# Designing a minibinder against a ParA family protein

The target is a ParA family protein from Gammaproteobacteria.

Target sequence: MCVSATVCSKGGVGKTTSTANLGGLLADAGFRVLLIDLDSQPTLSSYYELSQPAPGGVYELLATDLVDLDQIISKTAIPNLDIVVSNDYRNQLQQLLLNAPNGRFRLIGLLDRFSDRYDAILKRI

Starting binder sequence: SRIREKVKRRLNYMKNFLANENPLEEIGPESEKMRRLVIFTYEEAKAIFSEMKSLFDSGKYEEAYKILLSFFEKIREKMRQ

Backbone model:
Amino acid sequence: MCVSATVCSKGGVGKTTSTANLGGLLADAGFRVLLIDLDSQPTLSSYYELSQPAPGGVYELLATDLVDLDQIISKTAIPNLDIVVSNDYRNQLQQLLLNAPNGRFRLIGLLDRFSDRYDAILKRI
Amino acid sequence: SRIREKVKRRLNYMKNFLANENPLEEIGPESEKMRRLVIFTYEEAKAIFSEMKSLFDSGKYEEAYKILLSFFEKIREKMRQ
């Protein structure tokens, strides 16, 4: 069974650190954990070293219709801990999601695809 | 040495996680189960951190590791509920 949470930052390094470290603790407990960094500032994405970086990230997850999950999920150096990195460098996702008919529901529809691969999903906004 | 590094890494995770006095401050309402898991994980980490740190600093790495394994088992059991 997959559980998920959305973590909203008021700013500051502490909130990103808490999200990253909760993910690390759950991964160490044996859960398969996915971090999704939806913050335009890629602080969570920089927290862990990536052992297997993917060519894509959150932009491809939300902006494209046919996303290959292996092209957007990076593996961190921490076993059981993966991340979809923040890569909206041109800051286009907010506008794209507002203009698309189902924009803000795209992530919800993709959670079912993640639930077979992950026990916990932590989203940083 | 290998056990030492495993314990050291997790003490660092716990220290950083516990630095947030309100771990639910910005967690949304998407999963009541996740909220309960976060609260439980925070309280369990808070309860054991000082003892694990003291054992680690005294070079008693296997004893600290046993506490860590018990902590992970409690988290796994909580997630099954």

All structures and binding outcomes here are computational predictions, and none comes from an assay.

## The target's helical face and strand edge

Round 1. Binder Tyr13 rests against target Gly24 and Leu25, while binder Ser31 grazes target Val3 and Ser4. If we introduce Tyr13→Leu/Ser31→Ile, should we expect improvement?

Result: No, expect a decline, so the starting design remains the running best. The variant cannot be placed reliably on the target, and neither mutation can be blamed alone.

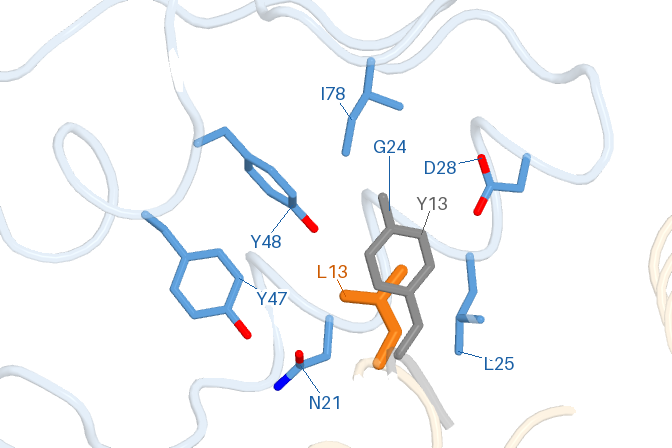
Tyr13→Leu near target Gly24 and Leu25, with the old side chain gray, the new one orange and target residues blue. Each close-up shows one of several predicted models, with close polar atoms joined by dashes; the text follows the consensus of the predictions, so the two can differ.

Round 2. Binder Arg9 forms a salt bridge with target Asp28, and binder Lys33 touches target Met1 and Val3. After Arg9→Lys/Lys33→Ile, does the binder attach better?

Result: No, predicted attachment is about as before, and the pair is dropped. The bridge disappears, binder Ile33 keeps only target Val3, and binder Ser31 gains a possibly compensating hydrogen bond to the backbone of target Ser4.

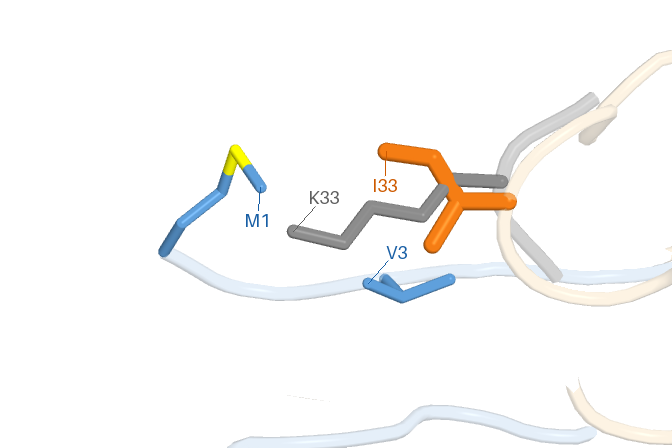
Lys33→Ile beside target Met1 and Val3.

Round 3. Binder Arg9 pairs with target Asp28, and binder Ile75 brushes target Leu26 and Phe31. Would Arg9→Gly/Ile75→Val strengthen the grip?

Result: No, modelled binding stays roughly where it was, and neither is kept. Valine makes the same light contacts. Glycine loses the bridge, which again looks dispensable, though a new hydrogen bond from binder Asn20 to target Ser18 may compensate.

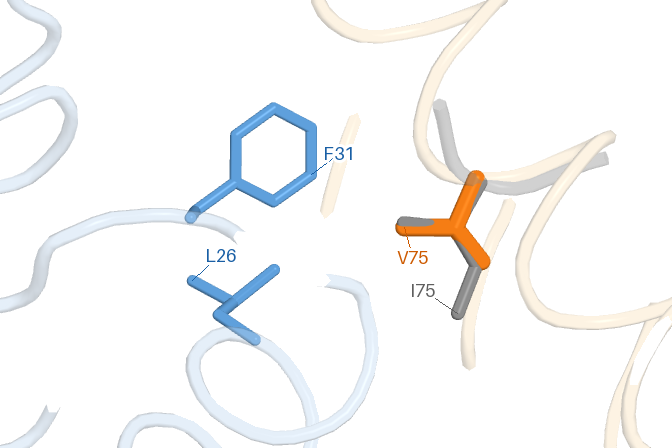
Ile75→Val beside target Leu26 and Phe31.

Round 4. Binder Asn16 lies against target Asn21, while binder Phe49 has no lasting contact. Does Asn16→Glu/Phe49→Tyr improve binding, or is it a liability?

Result: Neither; it is predicted to be neutral and is set aside. The glutamate hydrogen-bonds to target Asn21 and Tyr47, and the new tyrosine stays unengaged. The bonds may only repay the cost of taking a charge out of water.

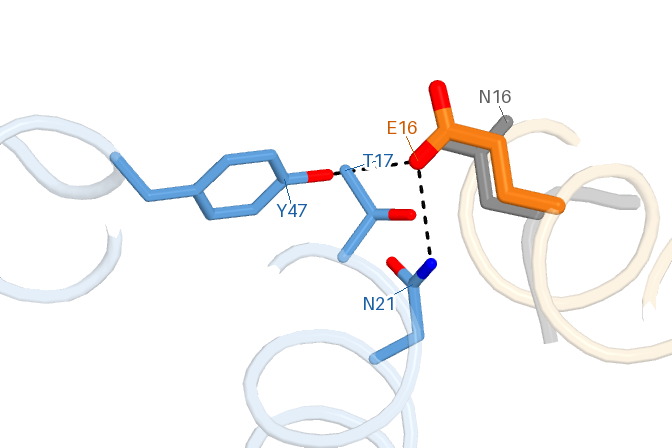
Asn16→Glu with target Thr17, Asn21 and Tyr47.

Round 5. On the binder's first helix, Tyr13 covers target Gly24 and Leu25, and binder Asn16 meets target Asn21. Which way does binding move with Tyr13→Gln/Asn16→Tyr?

Result: No directional change is predicted, so the running best stands. Glutamine still reaches target Leu25, while the new tyrosine only skims target Asn21. An aromatic ring at binder position 13 seems optional, at least in this pairing.

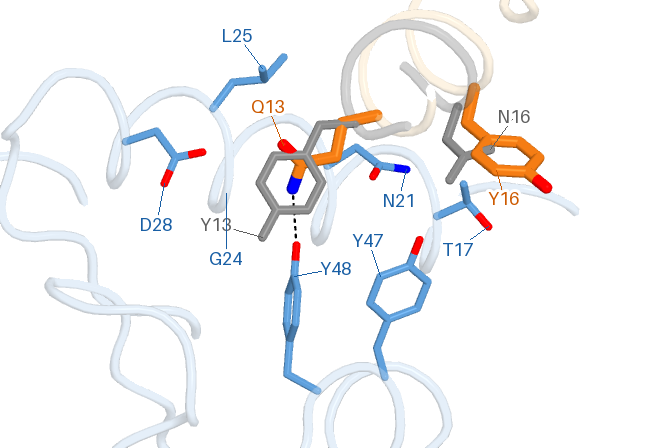
Tyr13→Gln/Asn16→Tyr facing target Asn21, Gly24 and Leu25.

Round 6. Binder Ile27 lightly touches target Ala5, Thr6 and Val7, and binder Gly28 shares a backbone hydrogen bond with target Thr6. With Ile27→His/Gly28→Gln, is binding tightened or loosened?

Result: Loosened, by the look of the prediction, and the pair is rejected. No dependable binding arrangement emerges. The loop may need glycine's flexibility to meet the strand, although histidine could also be responsible.

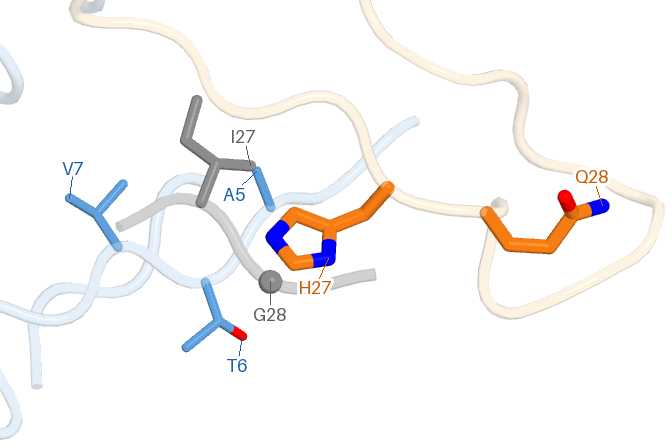
Ile27→His/Gly28→Gln laid onto the earlier design's pose, beside target Ala5, Thr6 and Val7.

## Around target Ser18 and Asp28

Round 7. Binder Lys6 makes no stable contact, and binder Asn20, in a loop, just reaches target Lys15 and Ser18. Should we expect Lys6→Leu/Asn20→Asp to improve the binder?

Result: Yes, improvement is expected, and this becomes the running best. Aspartate forms a salt bridge with target Lys15 and a hydrogen bond with target Ser18, while leucine stays unengaged. Charge pairing is a plausible reason, but neither mutation is tested alone.

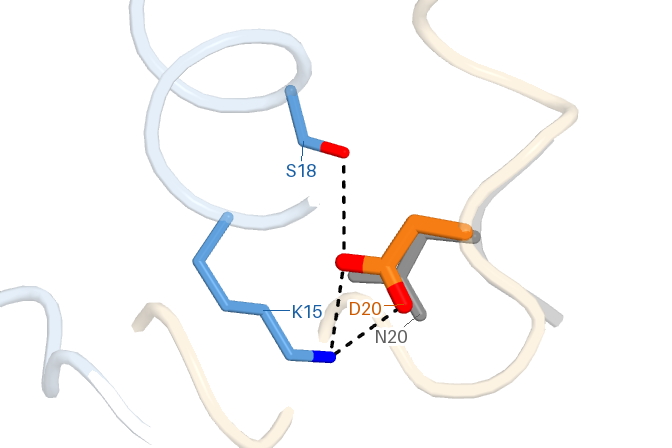
Asn20→Asp with target Lys15 and Ser18.

Round 8. Binder Arg10 lies against target Asp28 and forms a salt bridge with it. After Arg10→Asn, does the binder attach better?

Result: Yes, it is predicted to attach better, and the mutation is carried forward. Asparagine hydrogen-bonds to target Asp28 and the binder shifts. Binder Leu6 now touches that aspartate and binder Asn16 hydrogen-bonds to target Asn21, although some packing elsewhere is lost. The shorter side chain may let the helix seat more comfortably.

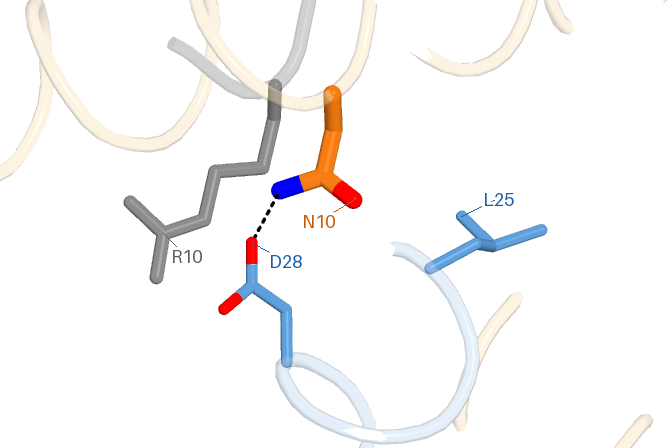
Arg10→Asn beside target Leu25 and Asp28.

Round 9. Binder Arg9 bridges to target Asp28 and touches target Ile78, while binder Phe72 rests on target Asp28 and Ala29. Would Arg9→Lys/Phe72→Tyr strengthen the grip?

Result: No, the modelled grip weakens, and both are discarded. Lysine keeps the bridge but loses target Ile78, and tyrosine keeps the ring's contacts. Losses elsewhere may matter: binder Leu6 and Asn10 stop packing against target Asp28, and binder Glu30 loses its bridge to target Lys123.

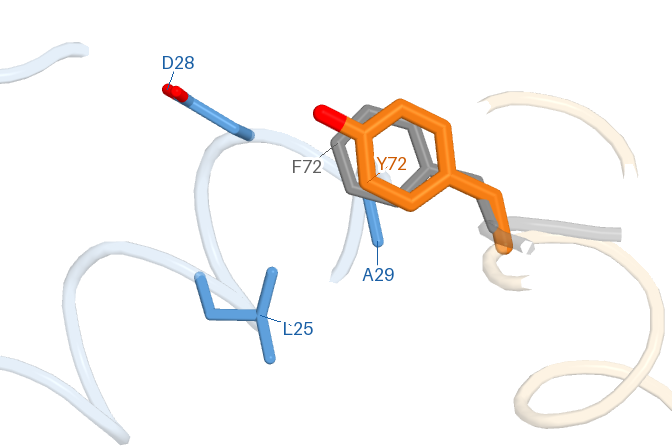
Phe72→Tyr with target Leu25, Asp28 and Ala29.

Round 10. Binder Asn10 hydrogen-bonds to target Asp28, and binder Asp20 to target Ser9 and Ser18. Does Asn10→Phe/Asp20→His improve binding, or is it a liability?

Result: It is a large predicted liability and is rejected. The model finds no convincing placement. Replacing two small polar groups with rings probably sacrifices hydrogen bonds and crowds the interface, though their separate effects are unknown.

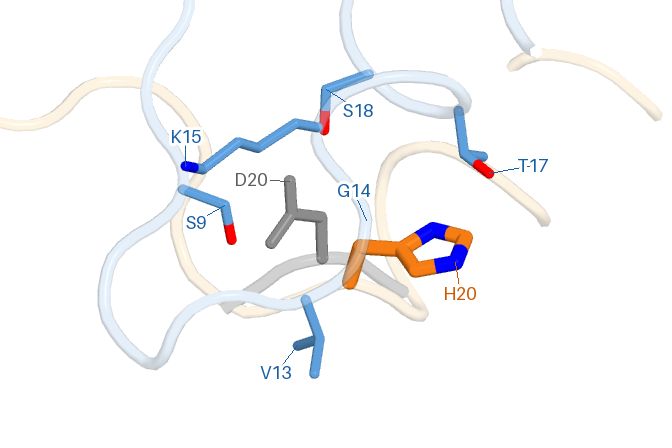
Asp20→His laid onto the earlier design's pose, near target Ser9, Lys15 and Ser18.

## The binder's third helix and the target's N-terminus

Round 11. Binder Arg2 has no regular target partner, and binder Arg35 leans on target Met1. In which direction does Arg2→Ile/Arg35→Ala move binding?

Result: Upward: predicted binding improves, giving a new running best. Neither new residue holds a target contact, but the binder shifts, bringing its Lys33 and Met34 onto target Val3 and its Met79 onto target Asp119. The benefit appears indirect and cannot be assigned to either mutation.

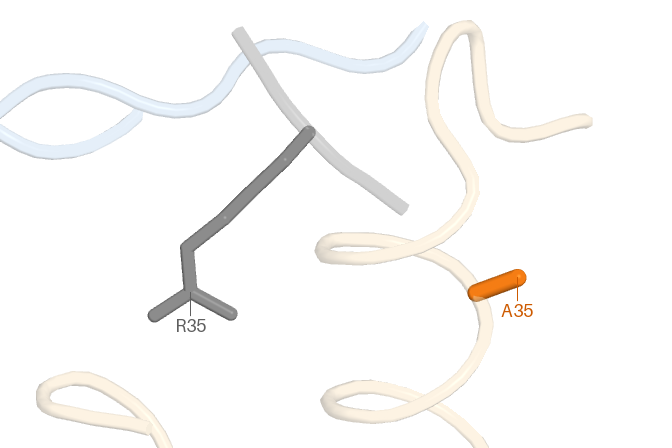
Arg35→Ala, with the old binder laid onto the new pose and no target residue close enough to draw.

Round 12. Binder Ile39 makes no persistent target contact. With Ile39→Glu, is binding tightened or loosened?

Result: Seemingly neither in the model, so isoleucine stays. Glutamate also finds no partner, which probably explains the indifference.

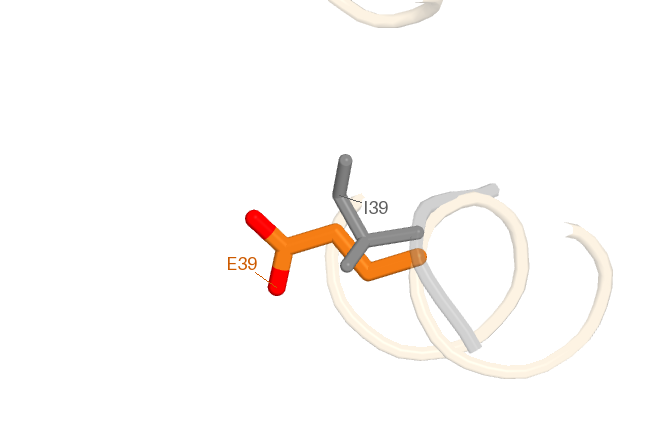
Ile39→Glu, with no target residue near enough to show.

Round 13. Binder Leu6 touches target Asp28, and binder Met34 lies along target Val3, Ser4 and Ala5. If we introduce Leu6→Tyr/Met34→Tyr, should we expect improvement?

Result: No, expect a decline; the running best stands. Binder Tyr6 hydrogen-bonds to the backbone of target Asp28, but binder Tyr34 reaches only target Met1. The binder moves, and its Glu30 loses a hydrogen bond to target Thr6. A rigid ring may fit this strand less well than flexible methionine, though either mutation could contribute.

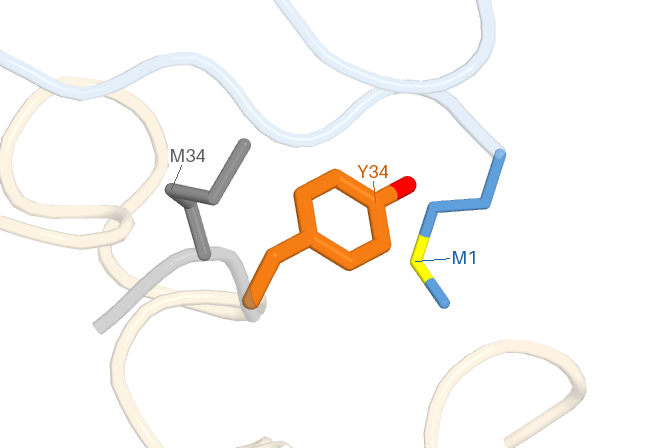
Met34→Tyr near target Met1, with the old binder laid onto the new pose.

Round 14. Binder Tyr42 has no consistent contact with the target. After Tyr42→His, does the binder attach better?

Result: No, computed attachment is about as before, and tyrosine is retained. Histidine is equally unengaged, suggesting that this position contributes little to the interface.

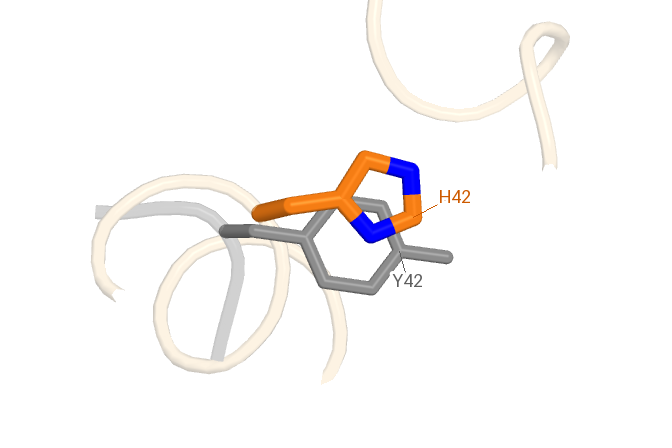
Tyr42→His, with no target residue within drawing range.

## The binder's fourth helix and other contacts

Round 15. Binder Asn16 touches target Thr17 and hydrogen-bonds to target Asn21. Binder Arg76 bonds to the backbone of target Ala29 and rests on target Phe31. Would Asn16→Ser/Arg76→Tyr strengthen the grip?

Result: No, predicted binding stays roughly level, and neither is adopted. Serine preserves the bond to target Asn21 and tyrosine the packing against target Phe31, which may be enough despite the lost backbone bond.

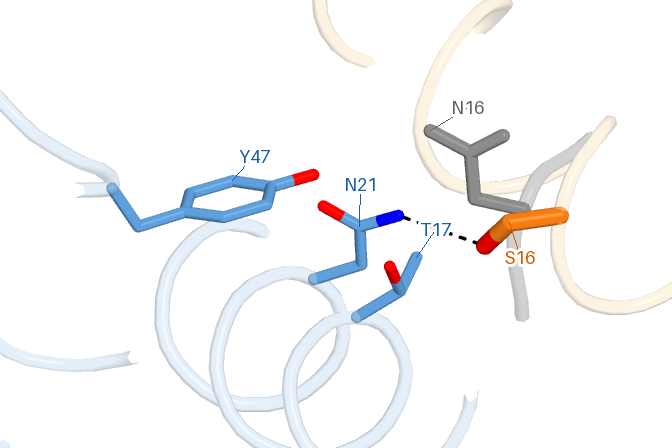
Asn16→Ser with target Thr17, Asn21 and Tyr47.

Round 16. Binder Glu25 forms a salt bridge with target Lys10, and binder Phe72 covers target Asp28 and Ala29. Is Glu25→Asp/Phe72→Asp an improvement or a liability?

Result: Neither; it is neutral in the prediction and is not kept. Binder Asp25 retains the bridge, while binder Asp72 touches only target Ala29. New packing of binder Met14 and Phe17 against target Leu25 may offset the missing ring.

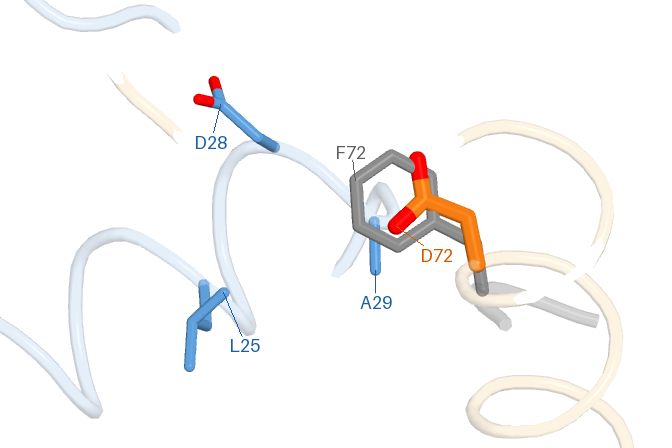
Phe72→Asp beside target Leu25, Asp28 and Ala29.

Round 17. Binder Lys33 sits against target Val3, and binder Phe71 against target Leu25. Which way does binding move with Lys33→Asp/Phe71→Trp?

Result: Downward: modelled binding deteriorates, and the pair is dropped. Aspartate loses target Val3, while tryptophan keeps target Leu25. The binder shifts, giving up contacts with target Tyr48, Ala5 and Asp119 and gaining others at target Leu22 and Leu25. Aspartate's short reach, tryptophan's bulk or both could be responsible.

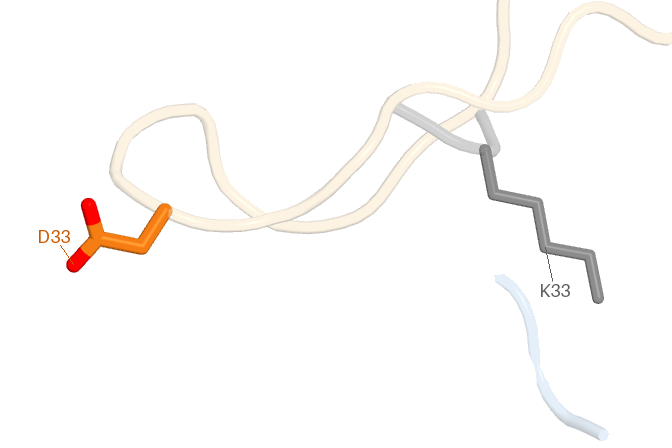
Lys33→Asp, with the old binder laid onto the new pose and no target residue near enough to draw.

## The loop along target Ser4 to Thr6

Round 18. Binder Asn12 grazes target Asn21. Binder Glu30 hydrogen-bonds to target Ser4 and Thr6 and bridges to target Lys123. With Asn12→Ser/Glu30→Asp, is binding tightened or loosened?

Result: Seemingly neither, as computed, so the running best is unchanged. Serine has no lasting contact. Aspartate keeps those polar interactions and adds a backbone bond with target Ser4, suggesting that either acid fits.

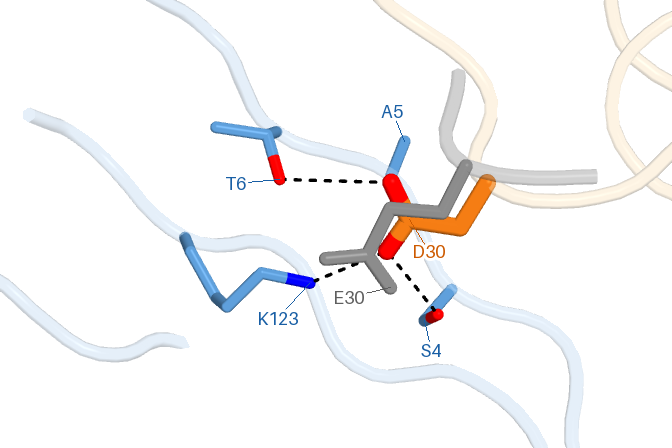
Glu30→Asp with target Ser4, Ala5, Thr6 and Lys123.

Round 19. Binder Leu6 meets target Asp28, while binder Glu30 engages target Ser4, Ala5, Thr6 and Lys123. Should we expect Leu6→Glu/Glu30→Asp to improve the binder?

Result: No, expect no meaningful change; neither is carried forward. The new aspartate keeps the salt bridge and adds bonds to the backbone of target Ser4 and Ala5. Binder Glu6 puts a like charge near target Asp28, but any repulsion appears small or offset.

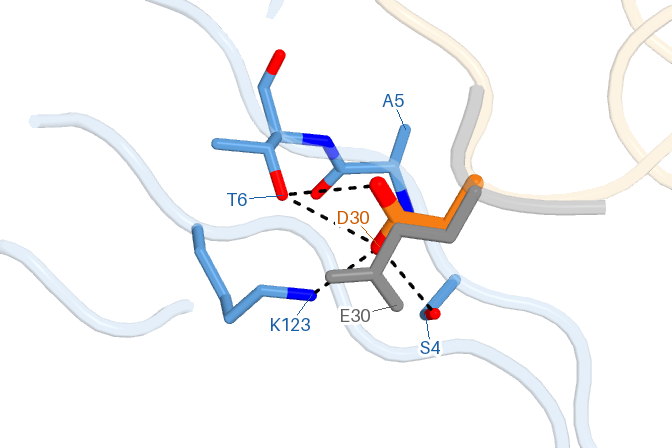
Glu30→Asp beside target Ser4, Ala5, Thr6 and Lys123.

## What this target wants from a binder

The overall best design comes from round 11 and carries Arg2→Ile/Lys6→Leu/Arg10→Asn/Asn20→Asp/Arg35→Ala. It is predicted to bind far better than the start, with a confidently modelled interface.

Final sequence: SIIRELVKRNLNYMKNFLADENPLEEIGPESEKMARLVIFTYEEAKAIFSEMKSLFDSGKYEEAYKILLSFFEKIREKMRQ

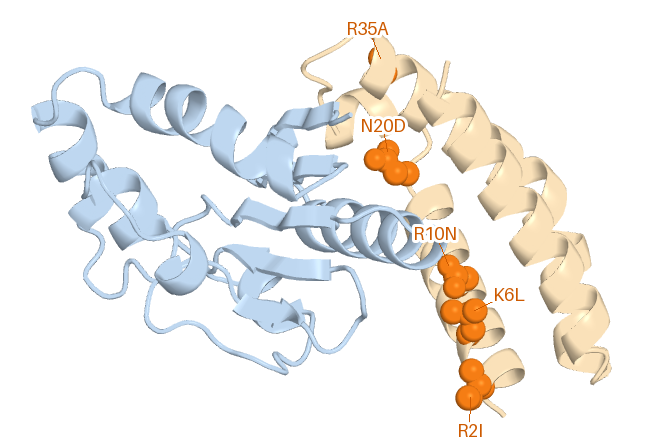
The final complex, with the target pale blue, the binder pale orange and side chains that differ from the start as orange spheres.

Along the target's helix, the predictions favor compact polar groups. The clearest case is binder Asn10 against target Asp28. Binder Asp20, near target Ser18, is favored together with binder Leu6. Binder Tyr13, Phe17 and Phe71 cover the patch around target Leu22 and Leu25, while binder Ile75, Arg76 and Met79 gather around target Phe31.

Along the target's strand, the predictions favor keeping binder Gly28 for backbone pairing, a side chain with nonpolar reach at binder position 33, and flexible methionine at 34. Either acid serves at binder positions 25 and 30, opposite target Lys10 and Lys123 respectively. Replacing binder Arg2 and Arg35 together with nonpolar residues is also favored.

The predictions discourage rings at binder positions 10 and 20 together, the joint replacement of binder Ile27 and Gly28, and the binder Leu13/Ile31 pair. Extra bulk at binder positions 34, 71 and 72 is also suspect, although each appears only alongside another mutation.